Fitting a minibinder to a PAS domain surface

This site poses a mixed chemical problem: a patch of greasy side chains lies among acidic and basic ones, so a binder has to cover the hydrocarbon while accommodating the charges around it. The target is a PAS domain-containing protein from Rhodospirillales, possibly a single domain of it, and the binder is a 74-residue minibinder with three helices. All structures and binding outcomes here are computational estimates, and none has been measured.

Target sequence: MMSIRPEEFVHERLRELYGYWRGRCVGGRPMPRSALDPVDLAGLLPNLMFLEVPTDGSEIRFRLAGEEIEERYGRSLRGRRLSETFPMVRRRDTSHQWAEIVRDAKPKYRRGPMAFPEDRVFEAERLLLPLSEGERDVRYILGAVYYLPLPPAAFEAATIDGTLEG

Starting binder sequence: DEEEEEKFLEIYLELFLEKYIKENKKYKKDDDDDDGDNKDTIKKLYKKAYRILKDLFGDDPDFYIKKAKKYAKK

Predicted starting complex, target first:
């Protein structure tokens, strides 16, 4: 597991999102959901996603995904289970980060090719941030995805996965 | 009282929508020819903004009251 600093993010909006989250963490715990203010994140909303980690042990579900994400996915993600959005056969690399963020309560970052339905692949970077609520360190996941130019066809796509210390 | 809470919800929604439009240029028009659909577009944006807020926070009136008061100080 690689340690990543926010200075390594390509898109400035991801640095903005991380700083927003980090500045609202209290007592070594992830930012509480109650500290989230959608007005602060208005410029990120097209690329933002918000997921719920249910307390009953059921699978993580999307509550909201911005239109830049849904357009590439090809449909609404509202209410969909995480497994419905990234089929196991076509997953490249990201399923462990979803389990890791719930386990570790630390931000996760990925940059590289991301697969979407109908064999579409986009170069992207994604930041996932845990949000606490009550006694739960990870009750929601706040994230954003920004799409990057594809690398030249002669190069293998490089994937960078990492955890931020906070 | 519920009428005051609804007013704070409207205040917050309007602030959110104003910021959302400002930050996302695809909803801006440089030359505003009154095409009669501008009001319909604004109504659709309000419905979208309301849905986003509900997806994030449900119908929590305390959230909207606290946030609206925060912005009134600015």
């Amino acid at each position: 597991m690689m340690s990543i600093r926010p200075e390594e993010f390509v898109h400035e909006r991801l640095r903005e999102l991380y700083g927003y989250w980090r500045g609202r963490c209290v007592g070594g715990r992830p930012m509480p959901r109650s500290a989230l203010d959608p007005v602060d994140l208005a410029g990120l909303l097209p690329n933002l996603m918000f997921l719920e980690v249910p307390t009953d042990g059921s699978e993580i579900r999307f509550r909201l995904a911005g239109e830049e994400i849904e357009e590439r996915y090809g449909r609404s993600l509202r209410g969909r289970r995480l497994s419905e959005t990234f089929p196991m056969v076509r997953r490249r690399d990201t399923s462990h980060q979803w389990a890791e963020i719930v386990r570790d309560a630390k931000p996760k970052y990925r940059r590289g090719p991301m697969a979407f339905p109908e064999d579409r692949v986009f170069e992207a970077e994604r930041l996932l941030l845990p949000l606490s609520e009550g006694e739960r360190d990870v009750r929601y996941i706040l994230g954003a995805v920004y799409y990057l130019p594809l690398p030249p066809a002669a190069f293998e796509a490089a994937t960078i996965d990492g955890t931020l210390e906070g | 009282d519920e009428e005051e809470e609804e007013k704070f919800l409207e205040i917050y929604l309007e602030l959110f929508l104003e910021k959302y439009i400002k930050e996302n240029k695809k909803y801006k028009k440089d030359d505003d020819d009154d095409d009669g659909d501008n009001k319909d577009t604004i109504k659709k944006l309000y419905k979208k903004a309301y849905r986003i807020l509900k997806d994030l926070f449900g119908d929590d009136p305390d959230f909207y009251i606290k946030k609206a008061k925060k912005y009134a100080k600015k």

On the target, Pro38, Val39, Leu45, Phe50 and Leu64 form the nonpolar patch, with Arg33, Asp37, Arg63, Glu67 and Arg78 among its charged neighbours. Every substitution is made in the binder, and each trial builds on the current lead, which at first is the starting design.

1. Do Arg51 to Gln and Leu56 to Ile together raise binding? They don't; predicted binding is about flat, and the starting design remains the current lead. Both positions lie in the binder's second helix. Gln51 still rests against the target's Arg78, but without putting a positive charge beside it. Ile56 keeps leucine's backbone hydrogen bond to the target's Arg33 and its contact with Pro38 and Phe50, and also reaches Leu36 and Leu64. Meanwhile the binder's Phe63 leaves Pro38. Changes that look attractive locally add up to no clear gain.

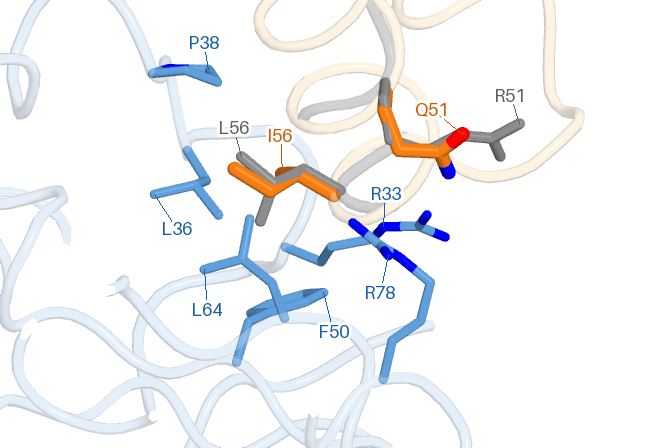
Leu56 to Ile and Arg51 to Gln near the target's Arg33, Leu36, Pro38, Phe50, Leu64 and Arg78, with old side chains gray, new ones orange and target residues blue. These views use one predicted model apiece and draw its polar contacts as dashes; the text follows the consensus of the predictions, so the two can differ.

2. If the variant with Phe16 to Leu and Lys48 to Arg were made, would it lose grip on the target? No, its grip is predicted to tighten, and both substitutions are carried forward. Leu16, in the first helix, stays on the target's Pro38 and Val39 but gives up phenylalanine's contact with Leu45. Arg48, in the second helix, keeps the salt bridge to the target's Glu67 and also lies against that side chain. Nearby, the binder's Tyr20 gains a hydrogen bond to Glu67 and touches Pro46. A better fit around Glu67 may explain the gain, though neither substitution is tested alone.

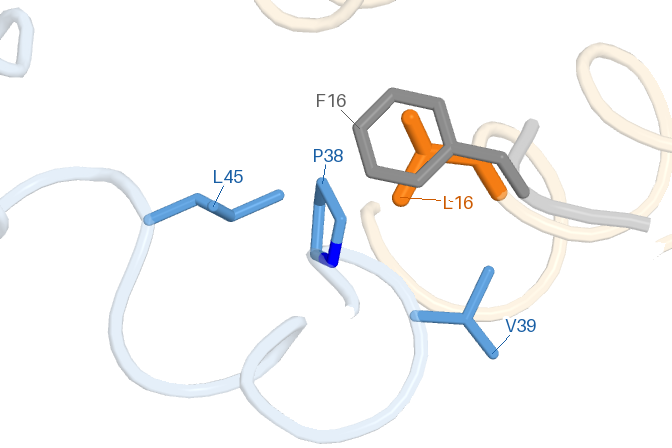
Phe16 to Leu beside the target's Pro38, Val39 and Leu45.

3. Do Leu16 to Ala and Lys67 to Gln give the binder better affinity than the current lead has? No, predicted affinity is far poorer, and the pair is dropped. The variant finds no reliable placement, so only the old contacts offer clues. Leu16 covers the target's Pro38 and Val39, while Lys67, in the third helix, lies against Asp37. Alanine is probably too short to cover that nonpolar surface, and glutamine removes a positive charge beside an acid. Either loss could contribute.

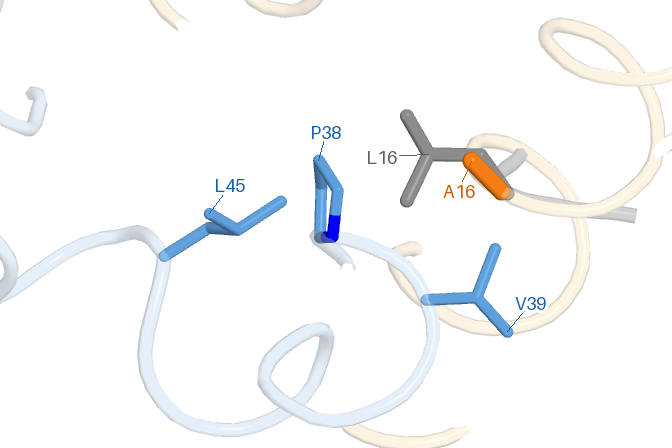
Leu16 to Ala with the target's Pro38, Val39 and Leu45.

4. What are Arg51 to Leu and Leu56 to Gln likely to do to binding? They are predicted to diminish it greatly, and neither is kept. No dependable bound arrangement emerges. In the current lead, Leu56 nestles among the target's Leu36, Pro38, Phe50 and Leu64, where a polar amide would give up water for little in return. Arg51 sits against the target's Arg78, and its charge seemed dispensable in trial 1. That makes Gln56 the likelier cause, although Leu51 is not cleared.

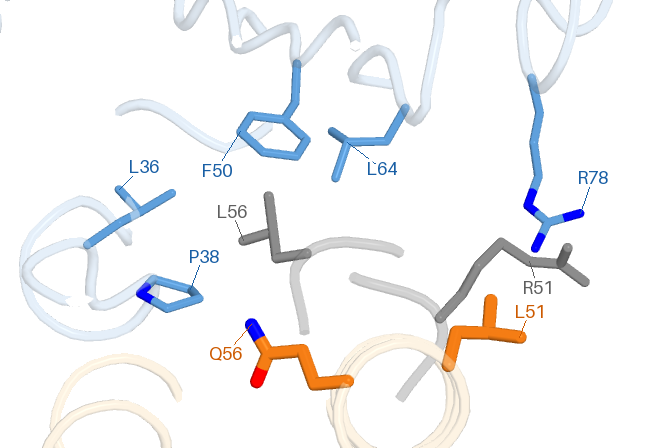
Leu56 to Gln and Arg51 to Leu, laid onto the earlier design's pose, with the target's Leu36, Pro38, Phe50, Leu64 and Arg78.

5. Is the pairing of Ile52 to Leu with Leu56 to Asp neutral for binding? No, it is predicted to be severely detrimental, and the current lead stands. The model cannot settle on how this variant docks. Ile52 normally touches the target's Pro38, Leu45 and Leu64, one helical turn from Leu56. Aspartate at 56 would bring a charge into these greasy surroundings, which is probably costly. Leucine at 52 keeps the hydrocarbon but moves its branch point, and may add a penalty of its own.

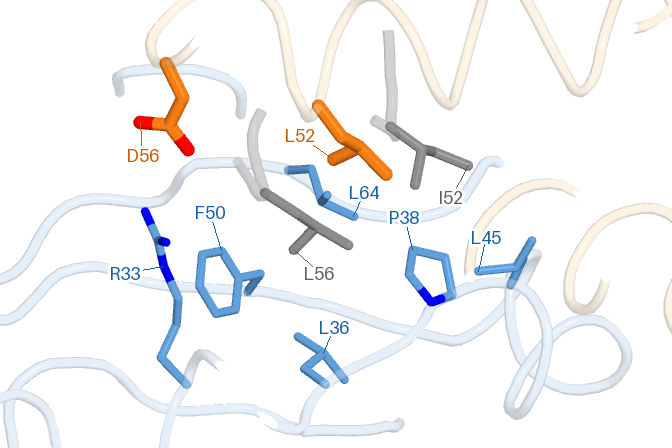
Leu56 to Asp and Ile52 to Leu, laid onto the earlier design's pose, with the target's Arg33, Leu36, Pro38, Leu45, Phe50 and Leu64.

6. Would the variant with Leu56 to Ile and Phe63 to Leu bind better or worse than the current lead? Better, by prediction, and it becomes the current lead. Ile56 touches the same nonpolar target residues as leucine and retains the backbone hydrogen bond to Arg33. In the third helix, position 63 shifts from the target's Asp37 and Pro38 to Ser34. The binder's Lys67 gains a hydrogen bond to the Ser34 backbone, and its Tyr71 comes against Asp37. Perhaps the smaller Leu63 lets this helix settle more closely. Ile56 brought no gain in trial 1, but its companions differed there, so the credit stays shared.

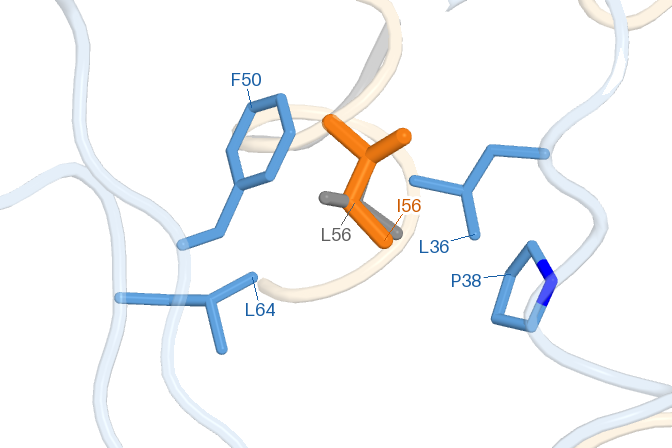
Leu56 to Ile among the target's Leu36, Pro38, Phe50 and Leu64.

7. Do Tyr20 to Leu and Leu63 to Glu raise binding? They don't; they lower predicted binding sharply and are discarded. Tyr20, in the first helix, spans the target's Leu45, Pro46 and Glu67 and hydrogen bonds to that glutamate. Leucine, shorter and lacking a hydroxyl, keeps only Leu45. The binder's Asn24 also loses its hydrogen bond to the backbone of the target's Ala42. Glu63 still touches the target's Ser34, so the contacts point mainly to the missing tyrosine.

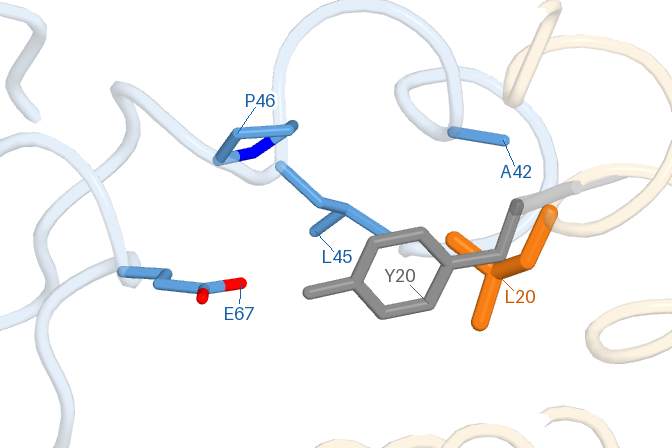
Tyr20 to Leu near the target's Ala42, Leu45, Pro46 and Glu67.

8. Would a variant carrying Tyr12 to Leu and Ile52 to Leu lose grip on the target? Yes, its predicted grip loosens drastically, and the current lead is unchanged. No trustworthy complex is obtained. Tyr12, in the first helix, hydrogen bonds to the target's Asp37 and leans on Val39, and leucine cannot supply that bond. Ile52 covers the target's Pro38, Leu45 and Leu64. Leu52 has now appeared in two large setbacks, hinting that shape matters here, but each time another contact residue changed with it.

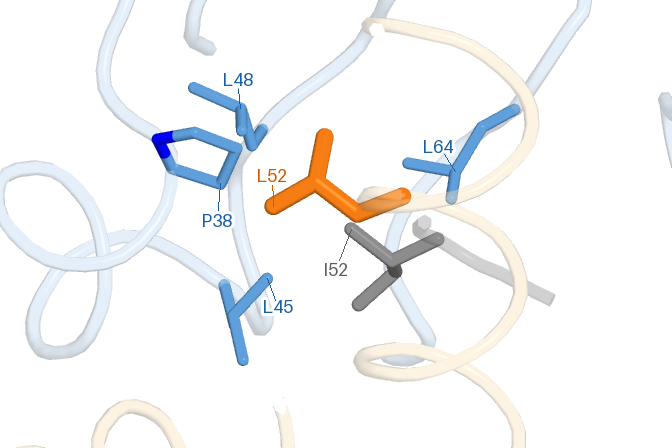
Ile52 to Leu with the target's Pro38, Leu45, Leu48 and Leu64.

9. Do Leu15 to Thr and Lys54 to Asp give better affinity than the current lead has? Yes, predicted affinity is better, and both are carried forward. Thr15, in the first helix, touches the target's Val39 as leucine did. Lys54, in the second helix, has no consistent partner, whereas Asp54 forms a salt bridge with the target's Arg78, and the binder's Arg51 moves off that arginine. Turning a positive charge negative beside a basic residue is a plausible source of the gain, though Thr15 may contribute.

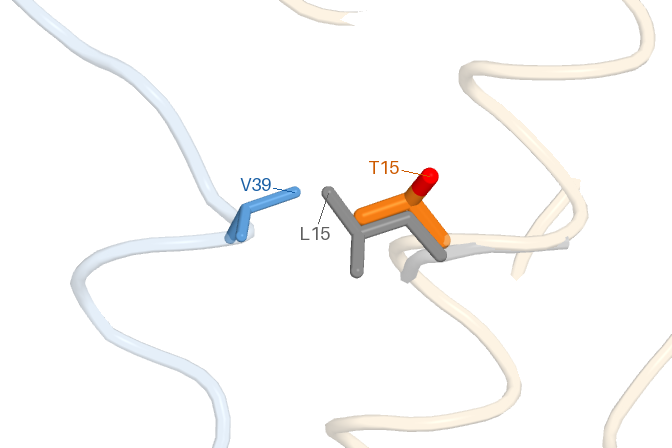
Leu15 to Thr next to the target's Val39.

10. What are Arg51 to Gln and Phe57 to Leu likely to do to binding? Likely very little: the prediction is about level, and neither is adopted. Position 51 now has no lasting target contact as either arginine or glutamine. Phe57, in the second helix, touches the target's Pro38, and leucine lets that contact go. The ring may add little, or new contacts may compensate, such as a hydrogen bond from the binder's Glu23 to the backbone of the target's Gly43.

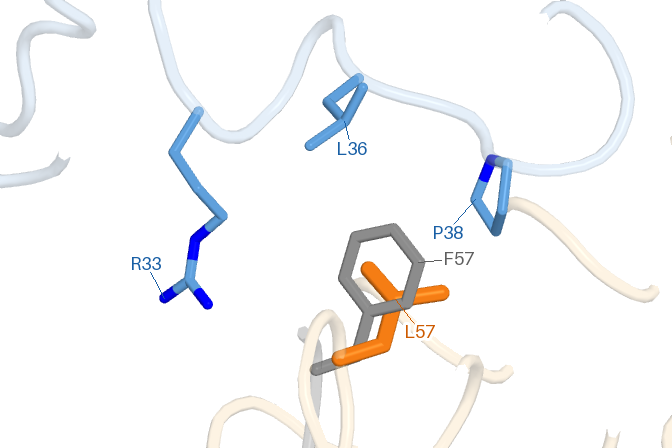
Phe57 to Leu near the target's Arg33, Leu36 and Pro38.

11. Is combining Leu53 to Lys with Phe57 to His neutral for binding? No, the predicted harm is large, and both are set aside. The variant has no well-defined position on the target. Leu53 only grazes the target's Pro38, and trial 10 suggests that the Phe57 contact there is expendable, so lost contacts alone explain little. Polar side chains may be unwelcome beside the nonpolar patch, or may disturb the packing between the binder's own helices.

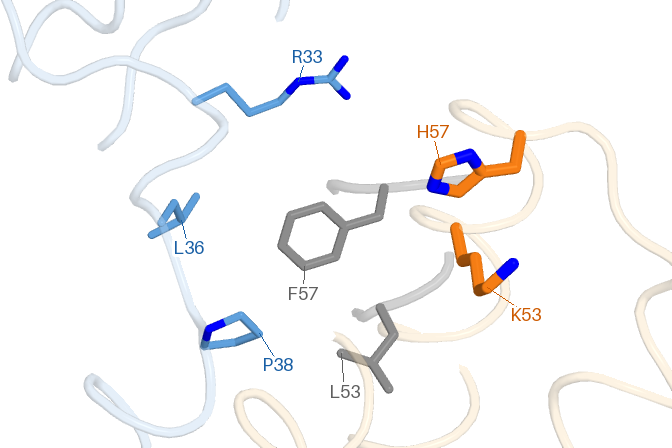
Phe57 to His and Leu53 to Lys, laid onto the earlier design's pose, with the target's Arg33, Leu36 and Pro38.

12. Would the variant with Ile11 to Lys and Phe57 to Leu bind better or worse than the current lead? Neither; it is predicted to bind about the same and is not taken up. Position 11, in the first helix, makes no regular target contact before or after, which probably explains why a charge is tolerated. Leu57 again loses the target's Pro38, while the binder's Leu16 reaches Leu45. This supports the idea that position 57 need not be aromatic.

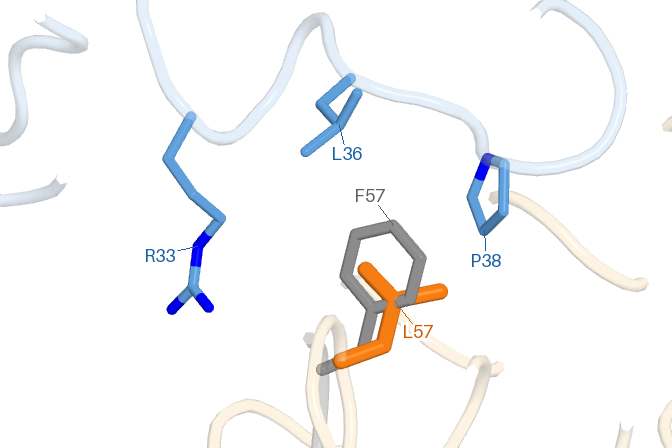
Phe57 to Leu with the target's Arg33, Leu36 and Pro38.

13. Do Leu9 to Ile and Ala49 to Leu raise binding? They don't; modelled binding stays about flat, and the current lead holds. Position 9, in the first helix, stays clear of the target. In the second helix, Leu49 just brushes the target's Leu45, which alanine did not reach. However, the binder's Ile52 loses Pro38 and Leu45, and its Asp54 loses the salt bridge to Arg78, while its Lys19 and Lys26 gain polar contacts. The added bulk seems to rearrange the interface without improving it.

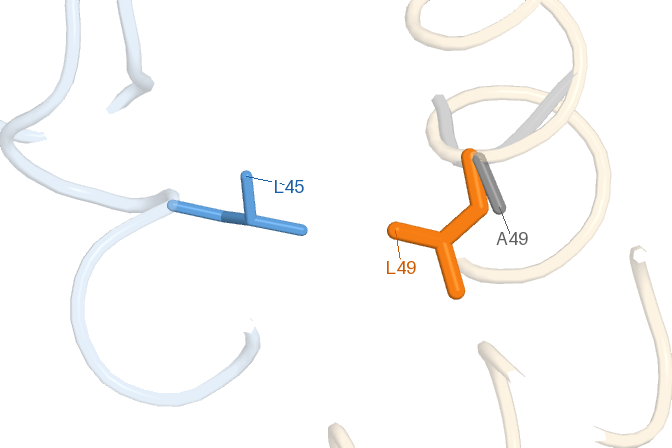
Ala49 to Leu beside the target's Leu45.

14. If Glu23 to Asp and Leu63 to Glu were introduced, would the binder lose grip? No, its predicted grip stays about the same, and neither is retained. Asp23, in the first helix, keeps contact with the target's Ala42 and adds a hydrogen bond to Arg13 involving the backbone, while the binder's Asp60 loses its salt bridge to Arg33. Glu63 touches the target's Ser34 just as leucine does. Its apparent harmlessness here strengthens the inference that replacing Tyr20 caused the drop in trial 7.

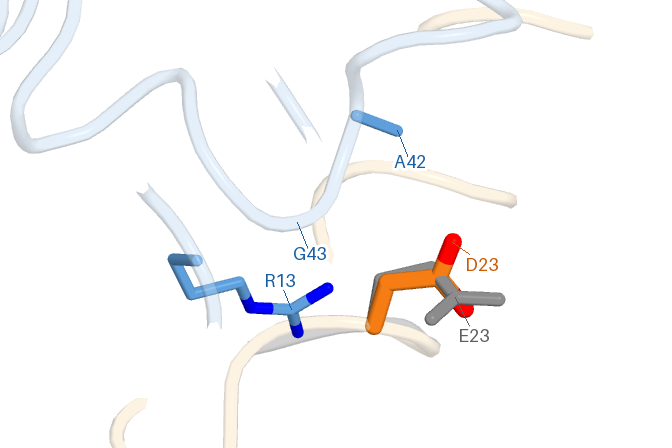
Glu23 to Asp near the target's Arg13, Ala42 and Gly43.

15. Do Tyr12 to His and Asp60 to His give better affinity than the current lead has? No, predicted affinity is poorer, so the pair is left behind. His12 preserves the hydrogen bond to the target's Asp37, but the smaller ring no longer lies against Asp37 or Val39. In the loop after the second helix, His60 touches and hydrogen bonds to the target's Arg33, replacing aspartate's salt bridge. Hydrogen bonds alone apparently do not make up for the lost packing and charge pairing, though the two effects cannot be separated.

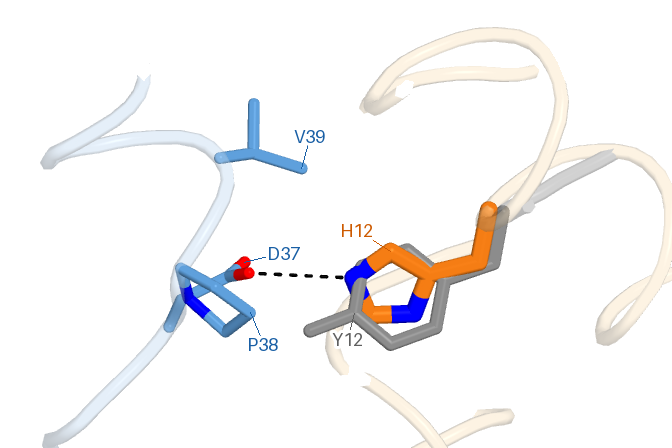
Tyr12 to His with the target's Asp37, Pro38 and Val39.

16. What are Lys19 to Leu and Ile52 to Asp likely to do to binding? They are predicted to diminish it, and neither is kept. Leu19, in the first helix, maintains lysine's contact with the target's Val39. Asp52 holds on to the target's Leu64 but loses Pro38 and Leu45, and the binder's Ile56 slips off Leu36. A short, charged side chain probably covers this patch poorly. Still, the setback is milder than in either Leu52 trial, so their accompanying substitutions may well have mattered.

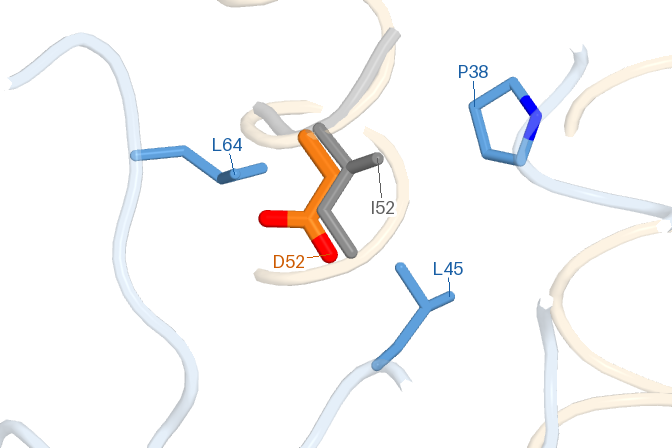
Ile52 to Asp near the target's Pro38, Leu45 and Leu64.

The best design overall comes from trial 9 and is predicted to bind far better than the start, with a confidently modelled interface. It carries Leu15 to Thr, Phe16 to Leu, Lys48 to Arg, Lys54 to Asp, Leu56 to Ile and Phe63 to Leu.

Final binder sequence: DEEEEEKFLEIYLETLLEKYIKENKKYKKDDDDDDGDNKDTIKKLYKRAYRILDDIFGDDPDLYIKKAKKYAKK

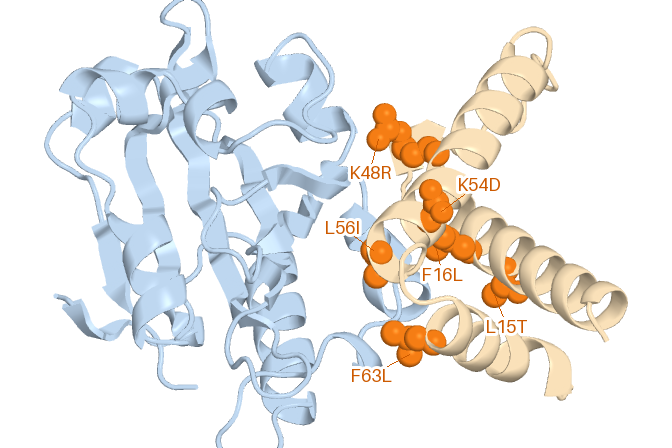
The whole final complex, with the target pale blue, the binder pale orange and the side chains that differ from the start as orange spheres.

What does this target want from a binder? Since every trial changes two residues, the preferences at single positions are inferences. The predictions favor branched hydrocarbon at the centre: the binder's Leu16 over the target's Pro38 and Val39, Ile52 over Pro38, Leu45 and Leu64, and Ile56 or Leu56 beside Phe50. Around these they favor tyrosines that both cover surface and hydrogen bond, with the binder's Tyr12 meeting the target's Asp37 and its Tyr20 meeting Glu67.

At the rim, the predictions favor complementary charge. The binder's Arg48 pairs with the target's Glu67 and its Lys70 with Asp37, while its Asp54, Asp55, Asp59 and Asp60 face the target's Arg78, Arg63 and Arg33. Binder positions 9, 11, 23, 51 and 63 appear to allow some latitude, and 57 accepts leucine. The predictions argue against polar or charged side chains at 52 and 56, the pairing of lysine at 53 with histidine at 57, shrinking 16 to alanine, replacing Tyr12 or Tyr20 with smaller residues, and assuming that leucine can stand in for Ile52.